Engineer: How does the starting design sit on its target, serine--tRNA ligase from a Dehalococcoidia bacterium?

Target: MSFLDQIQRTASEVLRGGKRQTKRAQLEVQNRQVERKINKEYARIGRTLYPLLAGGEISTNNIEVEAAVKAVTELQADMERRQGEIDQVLRSDDDAPGESKLTGAAPEAEKQTES

Starting binder: MSRVSDNARRRMRRQLRILKSIIRPSLARRAAAAAAGSSSSATNRILAQLLRRLDRLEQEIDKLERAEAKARKS

Modelled complex:
Amino acid sequence: MSFLDQIQRTASEVLRGGKRQTKRAQLEVQNRQVERKINKEYARIGRTLYPLLAGGEISTNNIEVEAAVKAVTELQADMERRQGEIDQVLRSDDDAPGESKLTGAAPEAEKQTES
Amino acid sequence: MSRVSDNARRRMRRQLRILKSIIRPSLARRAAAAAAGSSSSATNRILAQLLRRLDRLEQEIDKLERAEAKARKS
């Protein structure tokens, strides 16, 4: 067992440990990327399936899915009520000097940044 | 990999199976109705496309799990 053999064995163990840490980090990044992709696809699938389920073109016996469809319907109704409240606030502003203000009425641009 | 990430992937697989269990029977019923001339082919194409997308997502999860298992054994 030579001194050079000990040095090379030690260097090999250090390099092997560094390779495992790098591989682990790569897999963690890949997992996060896949999770983001899956979440984006869930949103796309939900936007596609929701009208079909709510409109009755397809149906399911799954209670969790039925509850989710109802929850989306209720959230959409809530958003419509809130939009009506926003519109009322804008009409109150228009009552002062009587001119419409178009600039801040629709926060819908923020919804375009999802995904 | 963390235990939280593993739990999230198991949840995603369950959700994918639930979605397939909605789409496959509905598509089968609608395909039969389409042969009788009583259902929209546009909706049937959408459902078939969704099913293919769900299969691809499940394959992506499978690939990552196999890569993790291989790395853990090395």

Analyst: Every structure and outcome here is a computational prediction, and none comes from an assay. The 74-residue minibinder lays two helices against a mostly helical site. Its Met12, Gln15 and Leu16 gather around target Tyr42, while Leu50, Leu54 and Leu57 cover a hydrophobic strip that includes target Ile38, Ile45 and Leu49. Binder Ser26 and Arg30 meet the target loop at Glu57 and Ile58.

Engineer: What does Leu64→Tyr do in the binder's second helix?

Analyst: Predicted binding is stronger, making this the running best. Leucine rests on target Val34, whereas tyrosine packs against target Asn31. A longer side chain with a polar tip plausibly suits this partly polar surface. Binder Leu19 also picks up target Ile45.

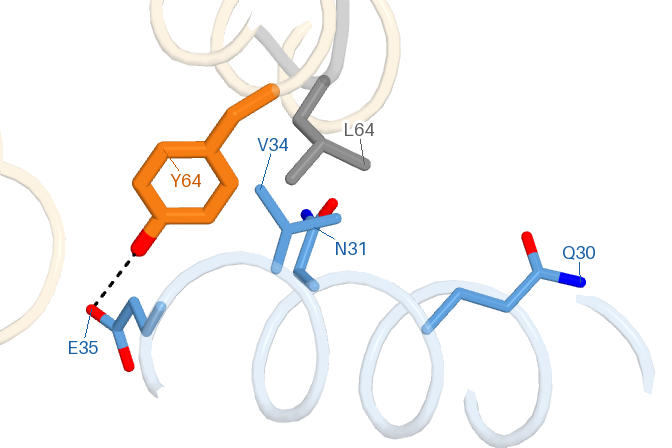
Leu64→Tyr near target Gln30, Asn31, Val34 and Glu35, with the old side chain gray, the new one orange and target residues blue. Throughout, dashed lines are the polar contacts of just the one model drawn; some don't hold up in repeat predictions, and the text doesn't count them.

Engineer: And Ser26→Asn with Gln49→Asp?

Analyst: Predicted binding is much stronger, and both carry forward. Asn26, in the first helix, keeps serine's contact with target Ile58 and adds a hydrogen bond to the backbone of target Ser59. Binder position 49 has no lasting target contact either way. The amide's extra reach is the likelier explanation, though this trial cannot separate the substitutions.

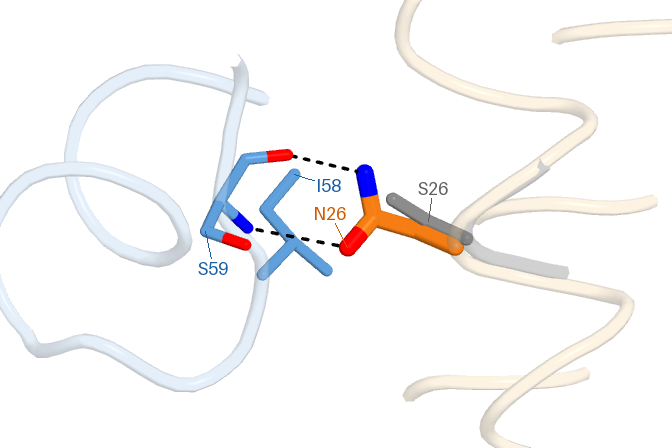
Ser26→Asn beside target Ile58 and Ser59.

Engineer: What about Ser5→Tyr, early in the first helix?

Analyst: Predicted binding is essentially unchanged, so serine stays. It only grazes target Asn31, while tyrosine packs on target Glu28 and Asn31 and hydrogen-bonds to the Glu28 backbone. Added contact need not bring an advantage.

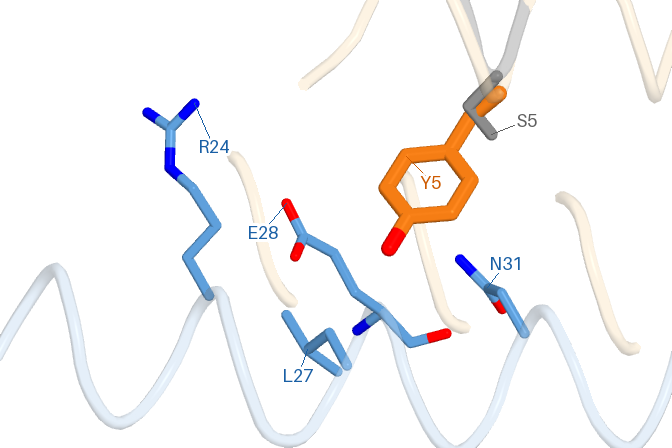
Ser5→Tyr with target Arg24, Leu27, Glu28 and Asn31.

Engineer: How does Leu50→Phe fare?

Analyst: It gives much weaker predicted binding. Both side chains pack on target Ile45, Thr48 and Leu49, but binder Leu19 loses target Tyr42. The rigid ring may be too bulky here, disturbing the fit nearby.

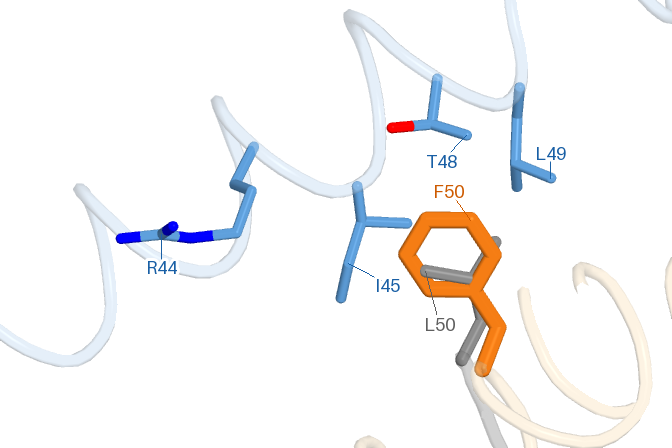
Leu50→Phe against target Arg44, Ile45, Thr48 and Leu49.

Engineer: Suppose Leu16→Ile comes with Glu60→Ala?

Analyst: Predicted binding is weaker. Leu16 packs on target Tyr42, which isoleucine hardly reaches, and neither residue at binder position 60 holds a target contact. The salt bridge from binder Arg14 to target Glu64 also goes. Poorer packing on Tyr42 is a plausible cause.

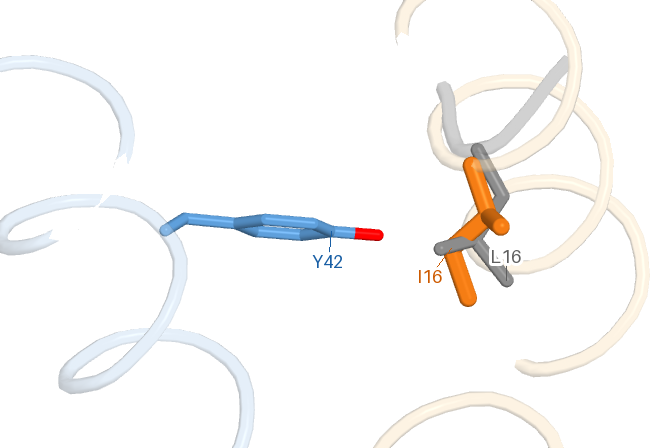
Leu16→Ile beside target Tyr42.

Engineer: What happens with Ser2→His and Ser5→Tyr together?

Analyst: Predicted binding stays about level, and neither is kept. Position 2, in the binder's opening loop, makes no steady contact before or after, while Tyr5 again lies on target Asn31. Binder Arg11 gains a salt bridge to target Glu35, but Met12 loses its packing on target Tyr42.

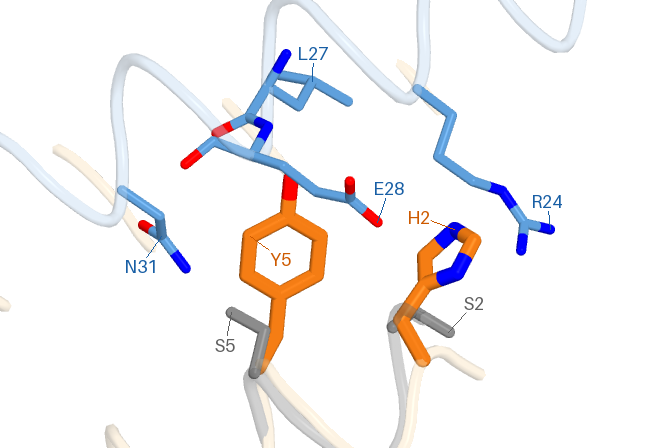
Ser2→His and Ser5→Tyr, with target Arg24, Leu27, Glu28 and Asn31.

Engineer: And Asn26→Arg with Arg29→His?

Analyst: Predicted binding is far weaker. Previously, Asn26 engages target Ile58 and the Ser59 backbone, and Arg29 brushes Ser59. The variant has no reliable pose, so its contacts cannot be read. Arginine may be too long to replace asparagine, but either substitution could be responsible.

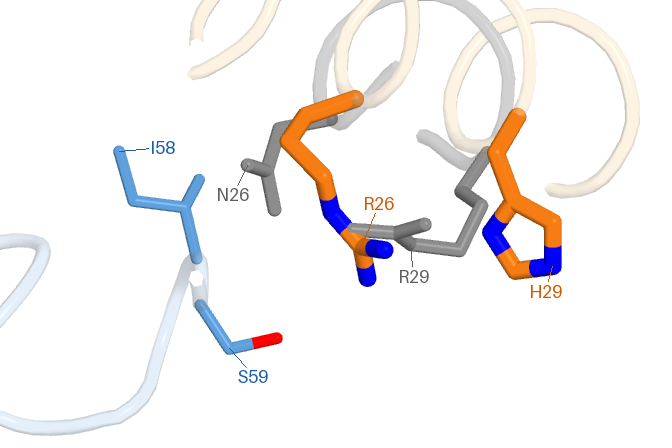
Asn26→Arg and Arg29→His near target Ile58 and Ser59.

Engineer: What does Leu50→Ser do?

Analyst: It leaves predicted binding about the same, and leucine stays. Serine gives up the packing on target Ile45, Thr48 and Leu49, only skimming the first two, while binder Leu54 gains target Tyr42. Given the phenylalanine result, this position seems to tolerate lost bulk better than added bulk.

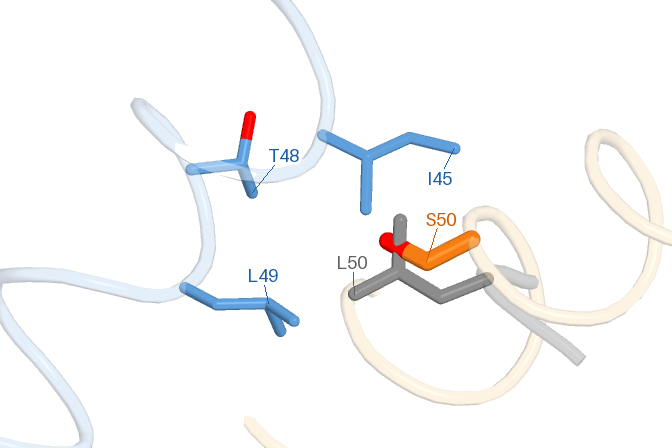
Leu50→Ser beside target Ile45, Thr48 and Leu49.

Engineer: How about Leu16→Ile alone?

Analyst: Predicted binding weakens, so this substitution is costly even without Glu60→Ala. Isoleucine again scarcely meets target Tyr42, and binder Met12 loses its packing there, although Gln15 gains a hydrogen bond to it. Branching nearer the backbone probably puts isoleucine's bulk in a less useful place than leucine's.

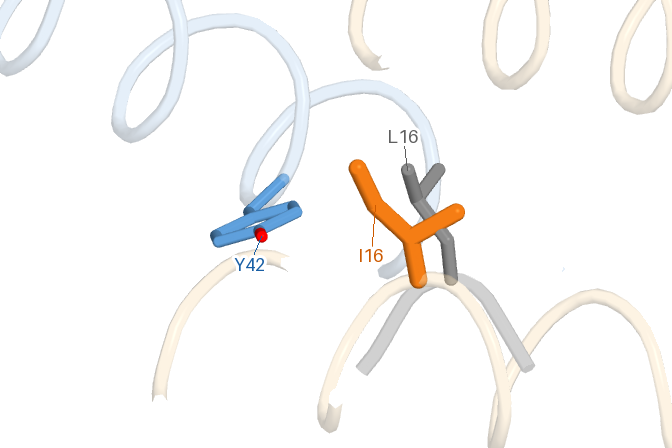
Leu16→Ile next to target Tyr42.

Engineer: What comes of Asn26→Phe with Arg30→Tyr?

Analyst: Much weaker predicted binding. Phe26 packs on target Ile58 and Ser59 but cannot supply asparagine's side-chain hydrogen bond. Tyr30 keeps arginine's hydrogen bond to the target Glu57 backbone, though it has no positive charge for that acidic residue. Binder Leu19 and Thr43 also lose packing. The loop may prefer polar partners to rings, but the two effects are entangled.

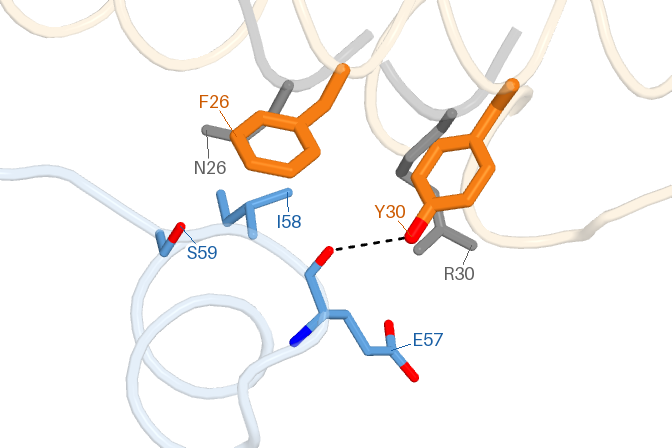
Asn26→Phe and Arg30→Tyr along target Glu57, Ile58 and Ser59.

Engineer: And Met12→Ile, in the first helix?

Analyst: Predicted binding is weaker. Methionine spans target Glu35, Ile38 and Tyr42. Isoleucine keeps the latter two and the backbone hydrogen bond to Tyr42 but misses Glu35, and binder Arg14 loses its salt bridge. Methionine's length and flexibility appear useful.

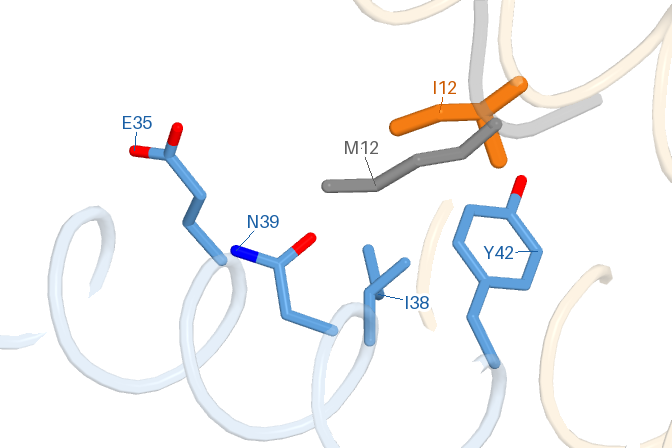
Met12→Ile among target Glu35, Ile38, Asn39 and Tyr42.

Engineer: What if Ala8→Lys, Leu16→Val and Asn26→Met come together?

Analyst: Predicted binding is much weaker. Lys8 forms a salt bridge with target Glu35, which alanine hardly touches. However, Val16 largely loses target Tyr42, and Met26 keeps target Ile58 without the Ser59 hydrogen bond. The binder shifts, and its Gln15 and Leu19 stop packing on Tyr42. These losses echo earlier trials, though no single substitution can be blamed.

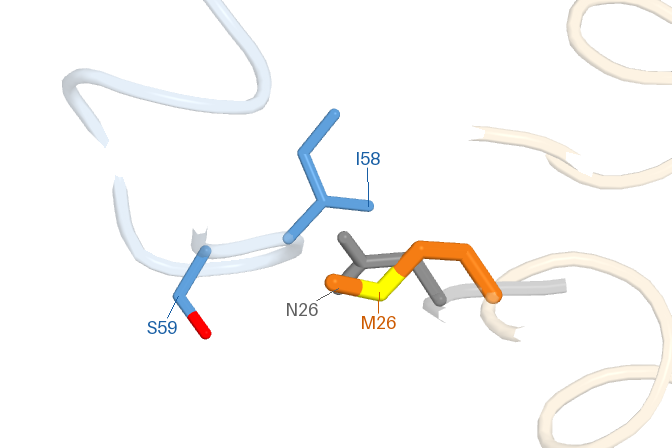
Asn26→Met beside target Ile58 and Ser59.

Engineer: How do Ile23→Glu, Ile46→Val and Leu57→Phe fare?

Analyst: Together they make predicted binding far weaker, with no dependable pose. In the running best, Ile23 packs on target Leu49, Ile46 skims target Thr48 and Leu52, and Leu57 lies on target Ile38 and Glu41. A charge against Leu49 could be costly, as could crowding by the ring, but the cause is unresolved.

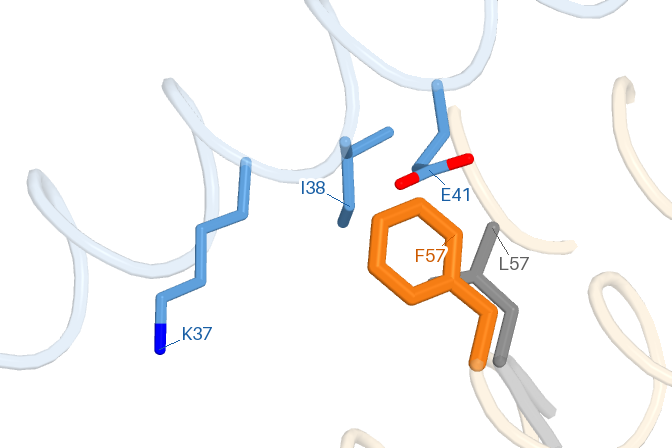
Leu57→Phe near target Lys37, Ile38 and Glu41.

Engineer: What about Ser40→Pro, in the loop between the binder's helices?

Analyst: Predicted binding holds steady, and serine is retained. Neither residue has a persistent target contact, so stiffening the loop here seems to matter little.

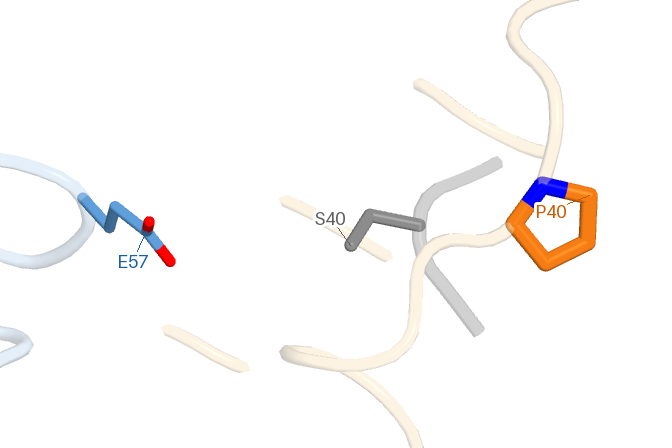
Ser40→Pro, shown with target Glu57.

Engineer: And Arg9→Tyr, Thr43→Val and Ala67→Val?

Analyst: Predicted binding is stronger, and all three join the running best. Tyr9 gives up arginine's hydrogen bond to target Asn31. Val43 keeps threonine's packing on target Leu52 and trades a hydrogen bond to target Glu57 for packing. Val67 reaches target Leu27, Gln30 and Asn31, where alanine has no steady contact. Binder Arg11 and Glu60 gain salt bridges to target Glu35 and Lys37, respectively. The extended packing may explain the gain, but no substitution is isolated.

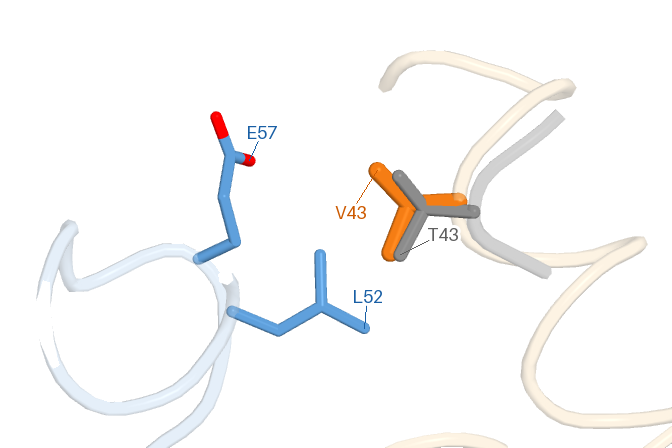
Thr43→Val against target Leu52 and Glu57.

Engineer: What does Arg53→Trp with Glu68→Ser do?

Analyst: Predicted binding hardly moves, so neither carries forward. Arg53 forms a salt bridge with target Glu41 but lies against the like-charged target Arg44. Tryptophan hydrogen-bonds to Glu41 and packs on it, Arg44 and Ile45, so losing the attraction may offset relieving the repulsion. Ser68 preserves glutamate's hydrogen bond to target Asn31.

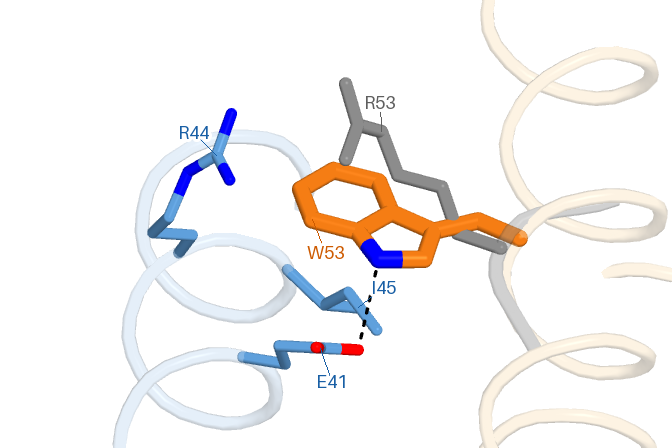
Arg53→Trp beside target Glu41, Arg44 and Ile45.

Engineer: What about Tyr64→Leu, restoring the starting residue?

Analyst: Predicted binding becomes weaker. Binder Tyr64 now packs on target Asn31, Val34 and Glu35, with a backbone hydrogen bond involving Asn31, whereas leucine keeps only Val34. This agrees with the first trial and suggests that the broader side chain fits better.

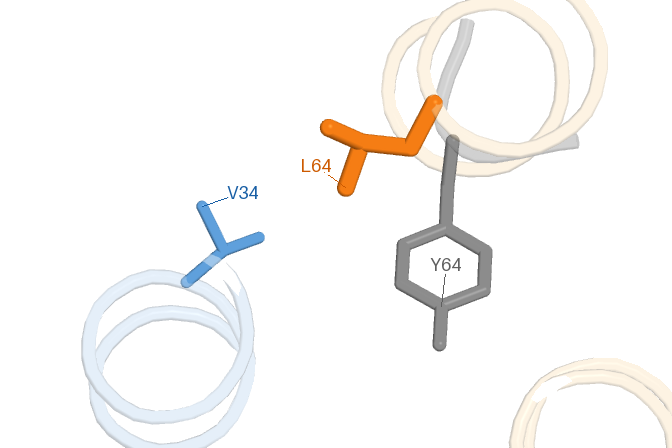
Tyr64→Leu near target Val34, with the old binder superimposed on the new pose.

Engineer: And Ile22→Val with Pro25→Gln, in the first helix?

Analyst: The pair gives much weaker predicted binding and no trustworthy pose. Beforehand, Ile22 packs on target Val65, and Pro25 has no regular target contact. Valine may fall short, or removing proline may reshape the helix, but the contacts cannot settle this.

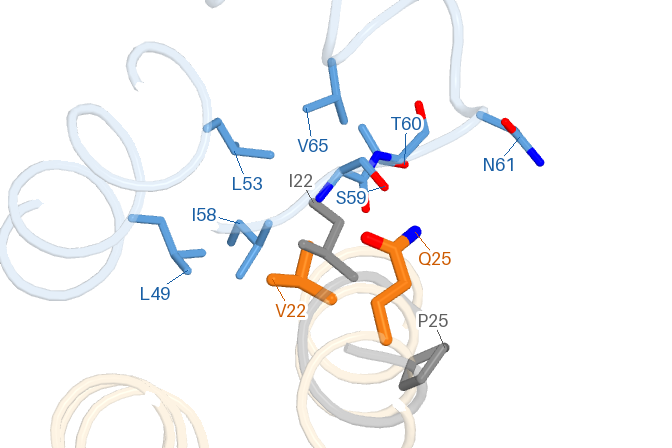
Ile22→Val and Pro25→Gln superimposed on the earlier design's pose, near target Leu49, Leu53, Ile58, Ser59, Thr60 and Val65.

Engineer: Which design is best overall?

Analyst: The one carrying Arg9→Tyr, Ser26→Asn, Thr43→Val, Gln49→Asp, Leu64→Tyr and Ala67→Val. Its predicted binding is much stronger than the starting design's, and its interface is modelled with confidence.

Final binder: MSRVSDNAYRRMRRQLRILKSIIRPNLARRAAAAAAGSSSSAVNRILADLLRRLDRLEQEIDKYERVEAKARKS

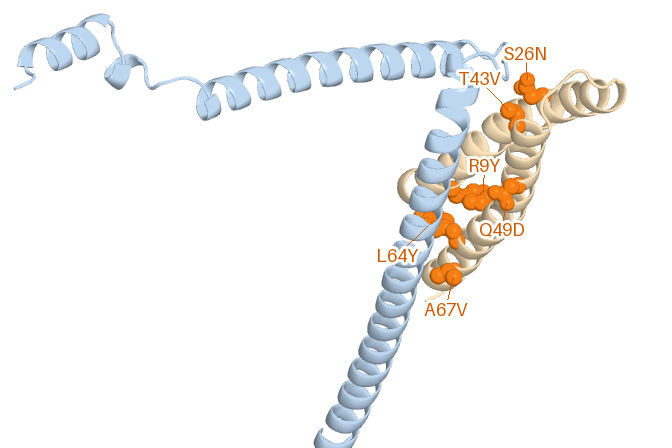
The final complex, with the target pale blue, the binder pale orange and side chains that differ from the start as orange spheres.

Engineer: So what does this target want from a binder?

Analyst: The predictions favor hydrophobic coverage of target Ile38, Tyr42, Ile45 and Leu49, supplied by binder Met12, Leu19, Ile23, Leu54 and Leu57, with leucine kept at 16. At one end, they favor Tyr64 against target Asn31, Val34 and Glu35. At the other, they favor a compact hydrogen-bonding side chain like Asn26 at the target Ser59 backbone, with Arg30 beside target Glu57. Val43 and Val67 add packing, though their support, like Asn26's, comes from combined substitutions.

The predictions disfavor isoleucine at binder positions 12 and 16 and phenylalanine at 50. Larger residues at 26, a charge at 23, and changes at 22 and 25 warrant caution, although each appears only alongside another substitution. Extra contacts at binder position 5 bring no predicted gain.